Changing a minibinder against a Spiroplasma cellobiose-specific IIA component

The binder covers a helical surface on the cellobiose-specific IIA component of the Spiroplasma PTS system. Methionine, isoleucine and leucine lie there beside glycines, whose lack of a side chain exposes the backbone, with charged residues and histidines nearby. The 77-residue minibinder meets this surface with its first two helices. Every structure and binding effect described here is computed, not measured.

Target sequence: MEERTVNISMELIGISGEAKGIALNALKKAKNKEIDKAEELASKAKTKLNEAHKLHAEIISREAQGENWDIKTLFIHAQDHFSNALVILDLLDYIIDLYKGKE

Starting binder sequence: QRLRFTSAGEFFREVAEVFSEEQLARLLLNGEDALNDLFRRLKNEEITAEEFREGLREIFGDGAEAAIEEFVREVFQ

The predicted pose of the binder on its target:
Amino acid sequence: MEERTVNISMELIGISGEAKGIALNALKKAKNKEIDKAEELASKAKTKLNEAHKLHAEIISREAQGENWDIKTLFIHAQDHFSNALVILDLLDYIIDLYKGKE
Amino acid sequence: QRLRFTSAGEFFREVAEVFSEEQLARLLLNGEDALNDLFRRLKNEEITAEEFREGLREIFGDGAEAAIEEFVREVFQ
Repeated sequence: MEERTVNISMELIGISGEAKGIALNALKKAKNKEIDKAEELASKAKTKLNEAHKLHAEIISREAQGENWDIKTLFIHAQDHFSNALVILDLLDYIIDLYKGKE
Repeated sequence: QRLRFTSAGEFFREVAEVFSEEQLARLLLNGEDALNDLFRRLKNEEITAEEFREGLREIFGDGAEAAIEEFVREVFQ
């Protein structure tokens, strides 16, 4: 397995997982009525996920410029972690609003 | 002790540098979230270096002690 692909796959898994962890902590705070803290953590989670997004976009850009990447199952697995984090972040504000709004 | 890495991305990349493919396969089965949580707790000073080592043993297994000790040396530079 190409070392470059392994390294970037592991980096993407790590960043995506950190964003997910922060997002889940934000939901825990919202459940416990700490809405201001939940919104702070949600903002932090979005910033962290944007780091993963930039990393992923850089790979796409380098391929468009002519670089060949040896895509393996590990990189596909890493993209699954990234995609799961994206879904959680898409729902994050809606779920916090449910705790905040009521009722 | 001062952590060499402040980002989970760098931390996970270093795991790939130190652990064998067999050890990484064990991590990838169901250990990624546990590893992220372990790093978060270490970064936040919620656990000691020995608790960090024990967490790594739980993730990678007893057969990985040499790799764990090398990794700990890389983390605490």

Each mutant is built on the running best and compared with it, beginning with the starting design. Changes always refer to the binder.

Mutant 1. A16P+F39Y alters A16, which rests against target M10 from helix 1, and F39, a helix 2 residue with no steady target contact. The predicted loss is large, and no reliable binding pose emerges. Proline can strain a helix and tyrosine adds a hydroxyl that needs a partner, but neither can be blamed individually.

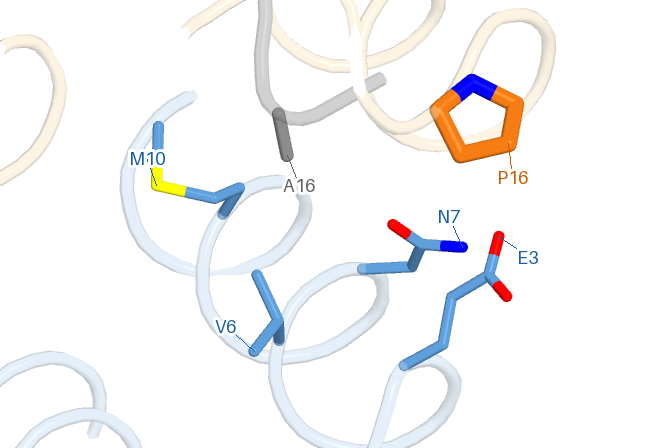
A16P is laid onto the starting pose near target V6, N7 and M10, with the old side chain gray, the new one orange and target residues blue. Each close-up shows one of several predicted models, with close polar atoms joined by dashes; the text follows the consensus of the predictions, so the two can differ.

Mutant 2. A16I+E21Q replaces the same alanine along with helix 2 residue E21, which grazes target M1. The mutant underperforms in silico. I16 reaches target V6 as well as M10, but Q21 makes no lasting contact and binder E17 loses its hydrogen bond to target N7. Added nonpolar contact does not guarantee a predicted gain.

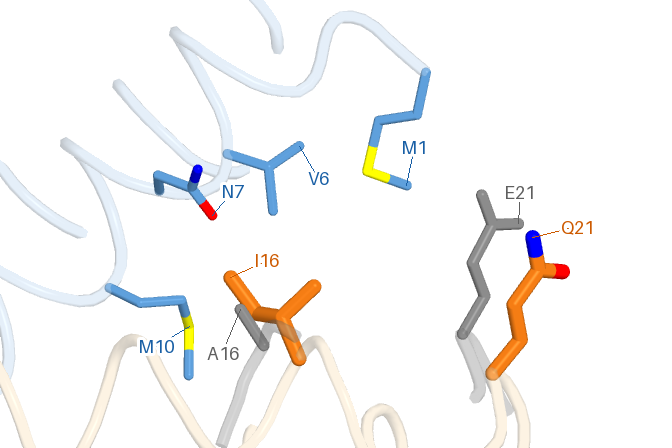
A16I+E21Q is shown with target M1, V6, N7 and M10.

Mutant 3. L28R+N36R puts arginines on helix 2, where L28 lies against target L74 and N36 against target G17. The modelled interface deteriorates sharply, leaving no dependable pose. Long, charged side chains are probably hard to accommodate against a leucine or exposed backbone, though either change could be responsible.

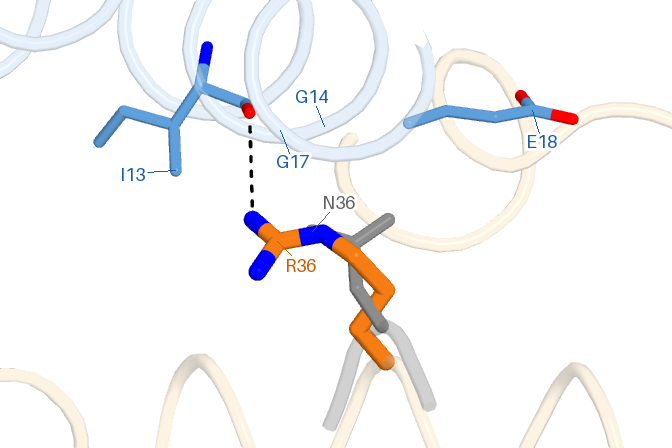
N36R is shown near target I13, G14, G17 and E18.

Mutant 4. A8F+N36D again replaces N36, together with helix 1 residue A8, which touches target G14 and E18 and hydrogen-bonds to E18 through its backbone. The result is a predicted loss. F8 keeps those interactions, whereas D36 only brushes target G17 and E18. A new negative charge near that glutamate may be unfavorable, although the bulky ring could also contribute.

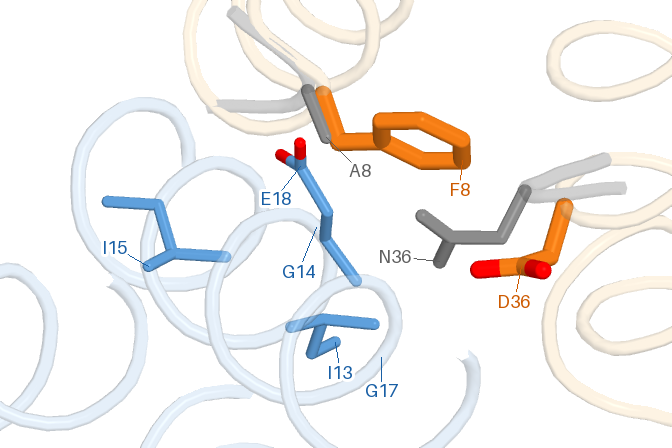
A8F+N36D is shown with target G14, G17 and E18.

Mutant 5. G9A+L28M adds a methyl group at G9, which skims target E11, G14 and I15 from helix 1, and lengthens the leucine facing target L74. This pair underperforms in silico. A9 presses against target E11 and I15, and M28 spreads across target M10, I13, L74 and H77. However, the hydrogen bonds from binder A8 and E17 disappear, suggesting that the added bulk shifts helix 1.

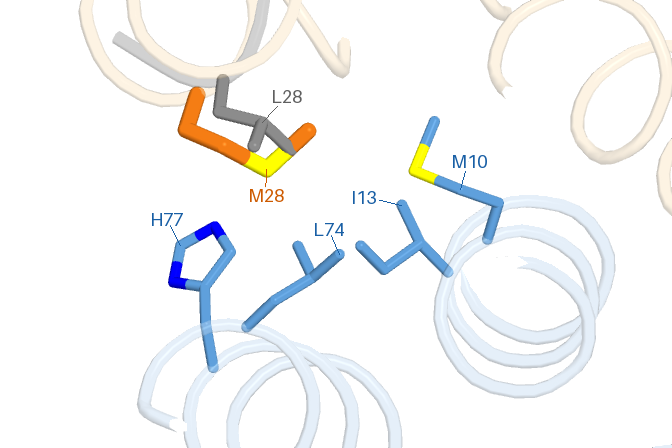
L28M is shown with target M10, I13, L74 and H77.

Mutant 6. F12Y+E17K changes helix 1, where F12 covers target M10, I13 and G14, and E17 hydrogen-bonds to target N7 near the like-charged target E3. The modelled interface deteriorates. Y12 keeps the ring's contacts, but K17 finds no steady partner, and binder D33 loses its salt bridge to target K20. Any relief of charge repulsion seems outweighed, perhaps by lost polar contacts or a hydroxyl in nonpolar surroundings.

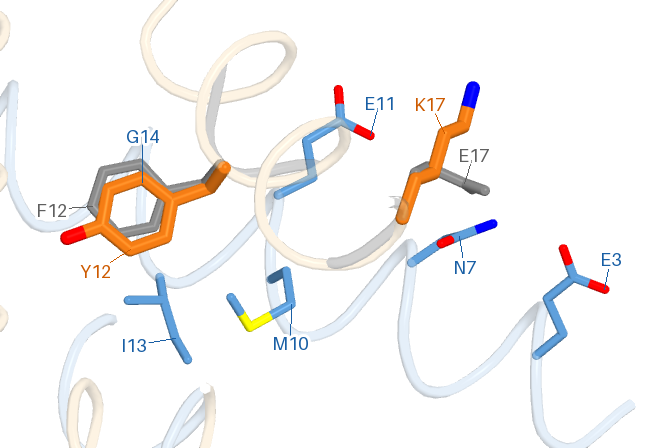
F12Y+E17K is shown with target E3, N7, M10, I13 and G14.

Mutant 7. A8I+A16Q enlarges the alanines facing target G14 and E18 and target M10, respectively. A predicted loss follows. I8 adds contact with target I15, and Q16 reaches target V6 and hydrogen-bonds to N7. Yet target E18 loses both its backbone hydrogen bond from position 8 and its salt bridge with binder K43, so the branched isoleucine may crowd this area.

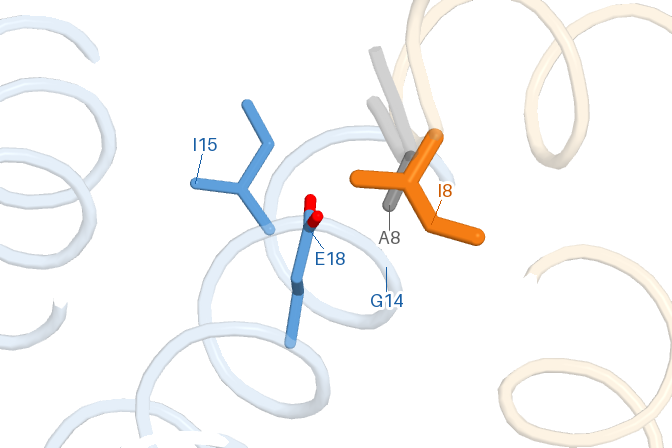
A8I is shown with target G14, I15 and E18.

Mutant 8. F12Y+R13D alters the ring over target M10, I13 and G14 and its neighbor R13, which touches target N7 and forms a salt bridge with target E11. The mutant underperforms badly in silico and has no trustworthy pose. Because F12Y still allowed a pose in mutant 6, suspicion falls on the aspartate, which could repel target E11.

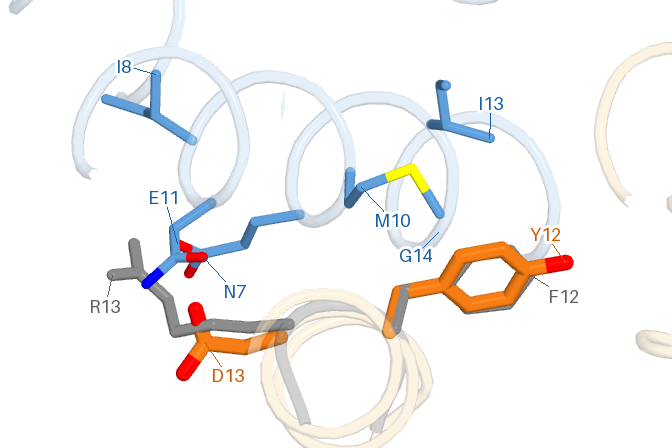
F12Y+R13D is shown near target N7, M10, E11, I13 and G14.

Mutant 9. F11V+R40I changes F11 in helix 1 and R40 in helix 2, neither of which contacts the target steadily. It outperforms the starting design in silico and becomes the running best. V11 still has no steady contact, but I40 settles against target E18 and G21, and binder L28 now reaches target M10, although binder E17 loses its hydrogen bond. Isoleucine plausibly covers the surface left open by glycine, but an indirect benefit from F11V is possible.

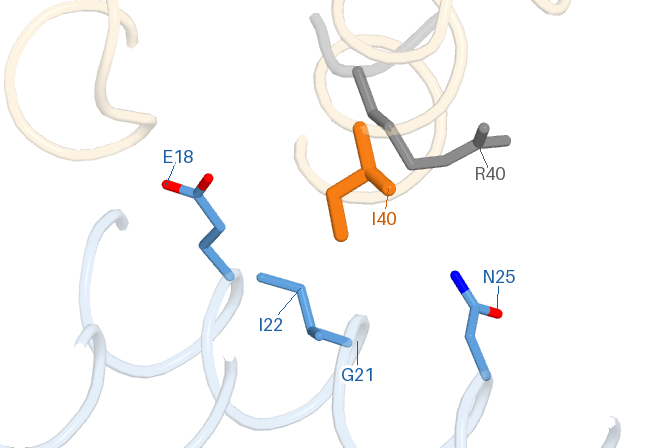
R40I is shown with target E18, G21, I22 and N25.

Mutant 10. G9A+F76L revisits the glycine skimming target E11, G14 and I15, and replaces F76, a helix 4 residue without steady target contact. The predicted loss is large. A9 again meets target E11 and I15, while binder L28 loses target M10 and binder I40 loses target G21. Both mutants containing G9A fare poorly, hinting that space is tight there, though F76L might also disturb the binder's fold.

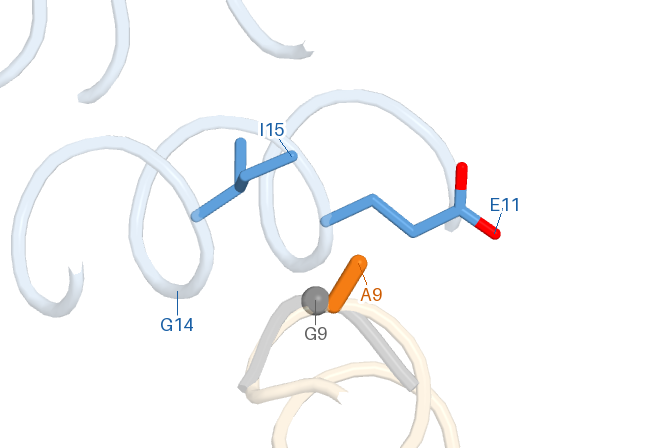
G9A is shown with target E11, G14 and I15.

Mutant 11. F12H+R13S replaces the phenylalanine on target M10, I13 and G14 and the arginine against target N7. The modelled interface deteriorates severely, and the binder cannot be placed with confidence. Histidine is more polar than phenylalanine and serine lacks arginine's reach and charge, so both may weaken the fit of helix 1.

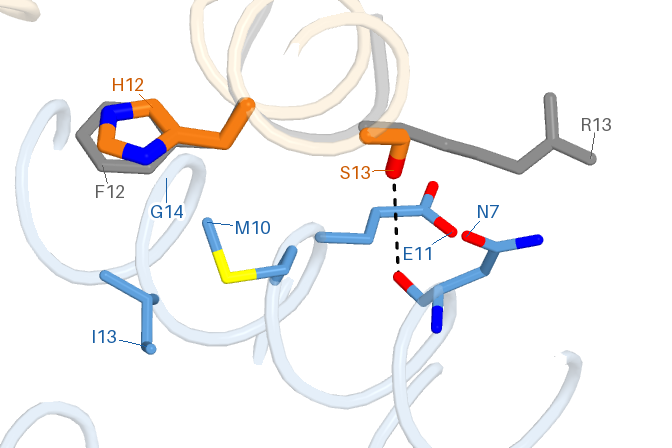
F12H+R13S is shown near target N7, M10, E11, I13 and G14.

Mutant 12. L28M+D33S alters L28, now touching target M10 and L74, and its helix 2 neighbor D33, which forms a salt bridge with target K20. It underperforms by a wide margin in silico. M28 merely grazes target L74 and H77, S33 has no steady partner, and binder I40 slips off target G21. Losing the charge pair along with leucine's compact fit may loosen helix 2.

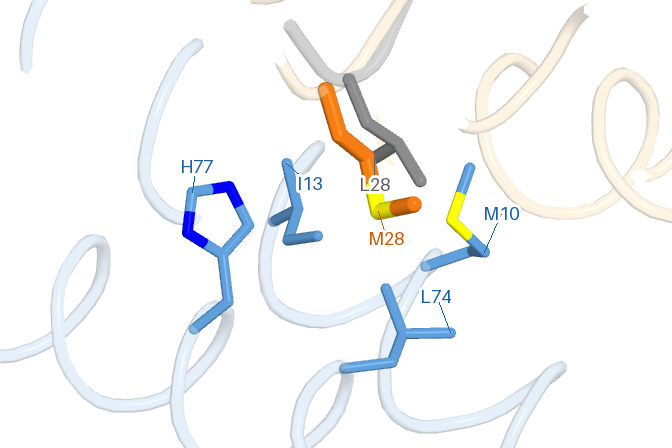
L28M is shown with target M10, I13, L74 and H77.

Mutant 13. A8T+E32I changes the alanine beside target G14 and E18, and helix 2 residue E32, which contacts target I13 and hydrogen-bonds to target H77 and H81. A large predicted loss results, with no credible pose. Isoleucine's side chain cannot accept those hydrogen bonds, which is a likely cause, though branching at position 8 may add to it.

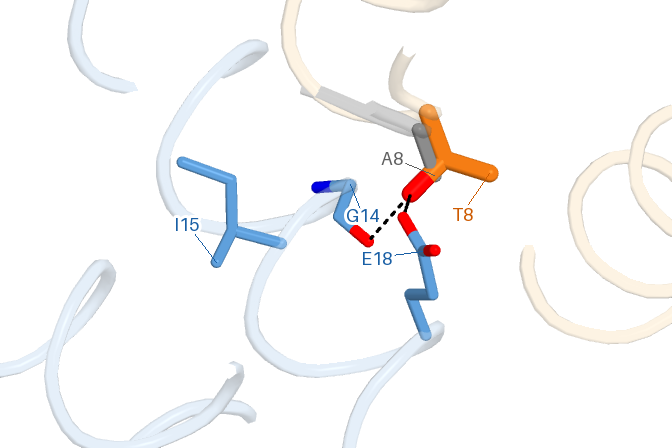
A8T is shown near target G14, I15 and E18.

Mutant 14. E14A+A16P alters helix 1 at E14, which has no steady target contact, and A16, now only brushing target V6 and M10. The modelled interface improves, making this the running best. A14 gains no contact, while P16 nestles against target V6 and M10, where its compact nonpolar ring seems to fit. The same proline appeared in the large loss of mutant 1, so its effect may depend on the accompanying changes.

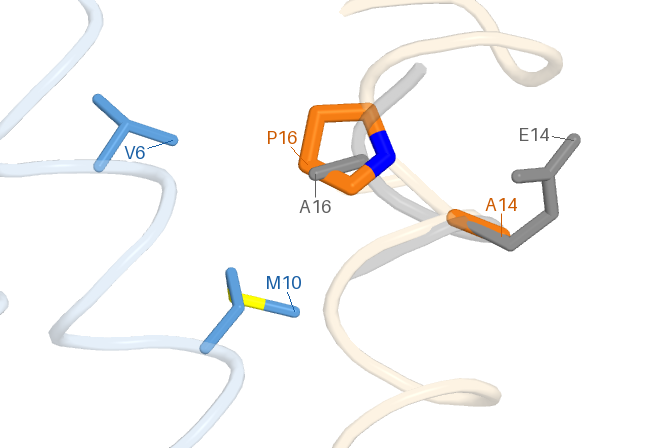
E14A+A16P is shown with target V6 and M10.

Mutant 15. N30Y+F39Y places tyrosines on helix 2 at N30, which lacks steady target contact, and F39, now grazing target E18. The mutant underperforms in silico. Y30 finds no partner, and Y39 leans more fully against target E18. These contacts do not explain the loss.

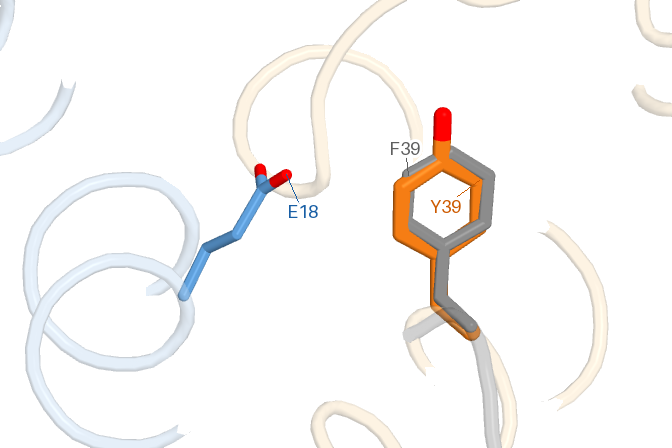
F39Y is shown with target E18.

Mutant 16. E32D+N36S shortens E32, which hydrogen-bonds to target H77 and H81, and N36, which lies on target G17 and now hydrogen-bonds to the backbone of target E18. The predicted loss is large. D32 keeps its histidine bonds but packs less against H77, S36 loses the backbone bond, and binder L28 leaves target M10. The shorter side chains may be unable to reach their partners without shifting the helix.

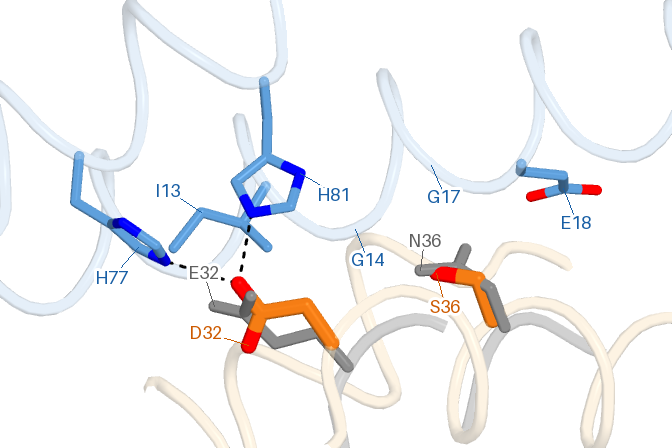
E32D+N36S is shown with target I13, G17, E18, H77 and H81.

The best design overall is mutant 14, which carries F11V+E14A+A16P+R40I and far outperforms the start in silico, with a confidently modelled interface.

Final binder sequence: QRLRFTSAGEVFRAVPEVFSEEQLARLLLNGEDALNDLFIRLKNEEITAEEFREGLREIFGDGAEAAIEEFVREVFQ

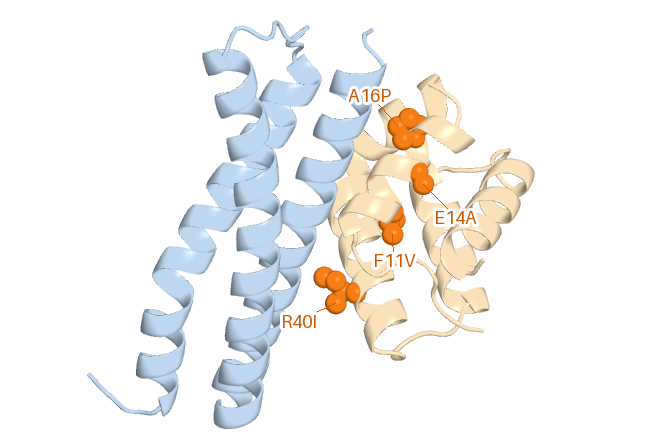
The final complex shows the target in pale blue and the binder in pale orange, with side chains that differ from the start as orange spheres.

Because changes came in pairs, preferences at single positions remain inferences. The predictions favor nonpolar cover for the patch around target M10: binder F12 over M10, I13 and G14, binder P16 against V6 and M10, and binder L24 and L28 on M10, with L28 also reaching L74. They favor small residues at binder positions 8 and 9, close to target G14, and a nonpolar side chain such as binder I40 over target E18 and G21.

Around that patch, the predictions favor polar groups of matching charge and length. Binder R13 pairs with target E11, binder E32 reaches target H77 and H81, and binder A8, N36 and K43 all engage target E18. Binder D33 also seems worth keeping, although its salt bridge is not a steady feature of the final model. The predictions argue against bulk at binder positions 8 and 9, added polarity at 12, methionine or arginine at 28, new acids at 13 or 36, and shortening the side chains at 32 and 36.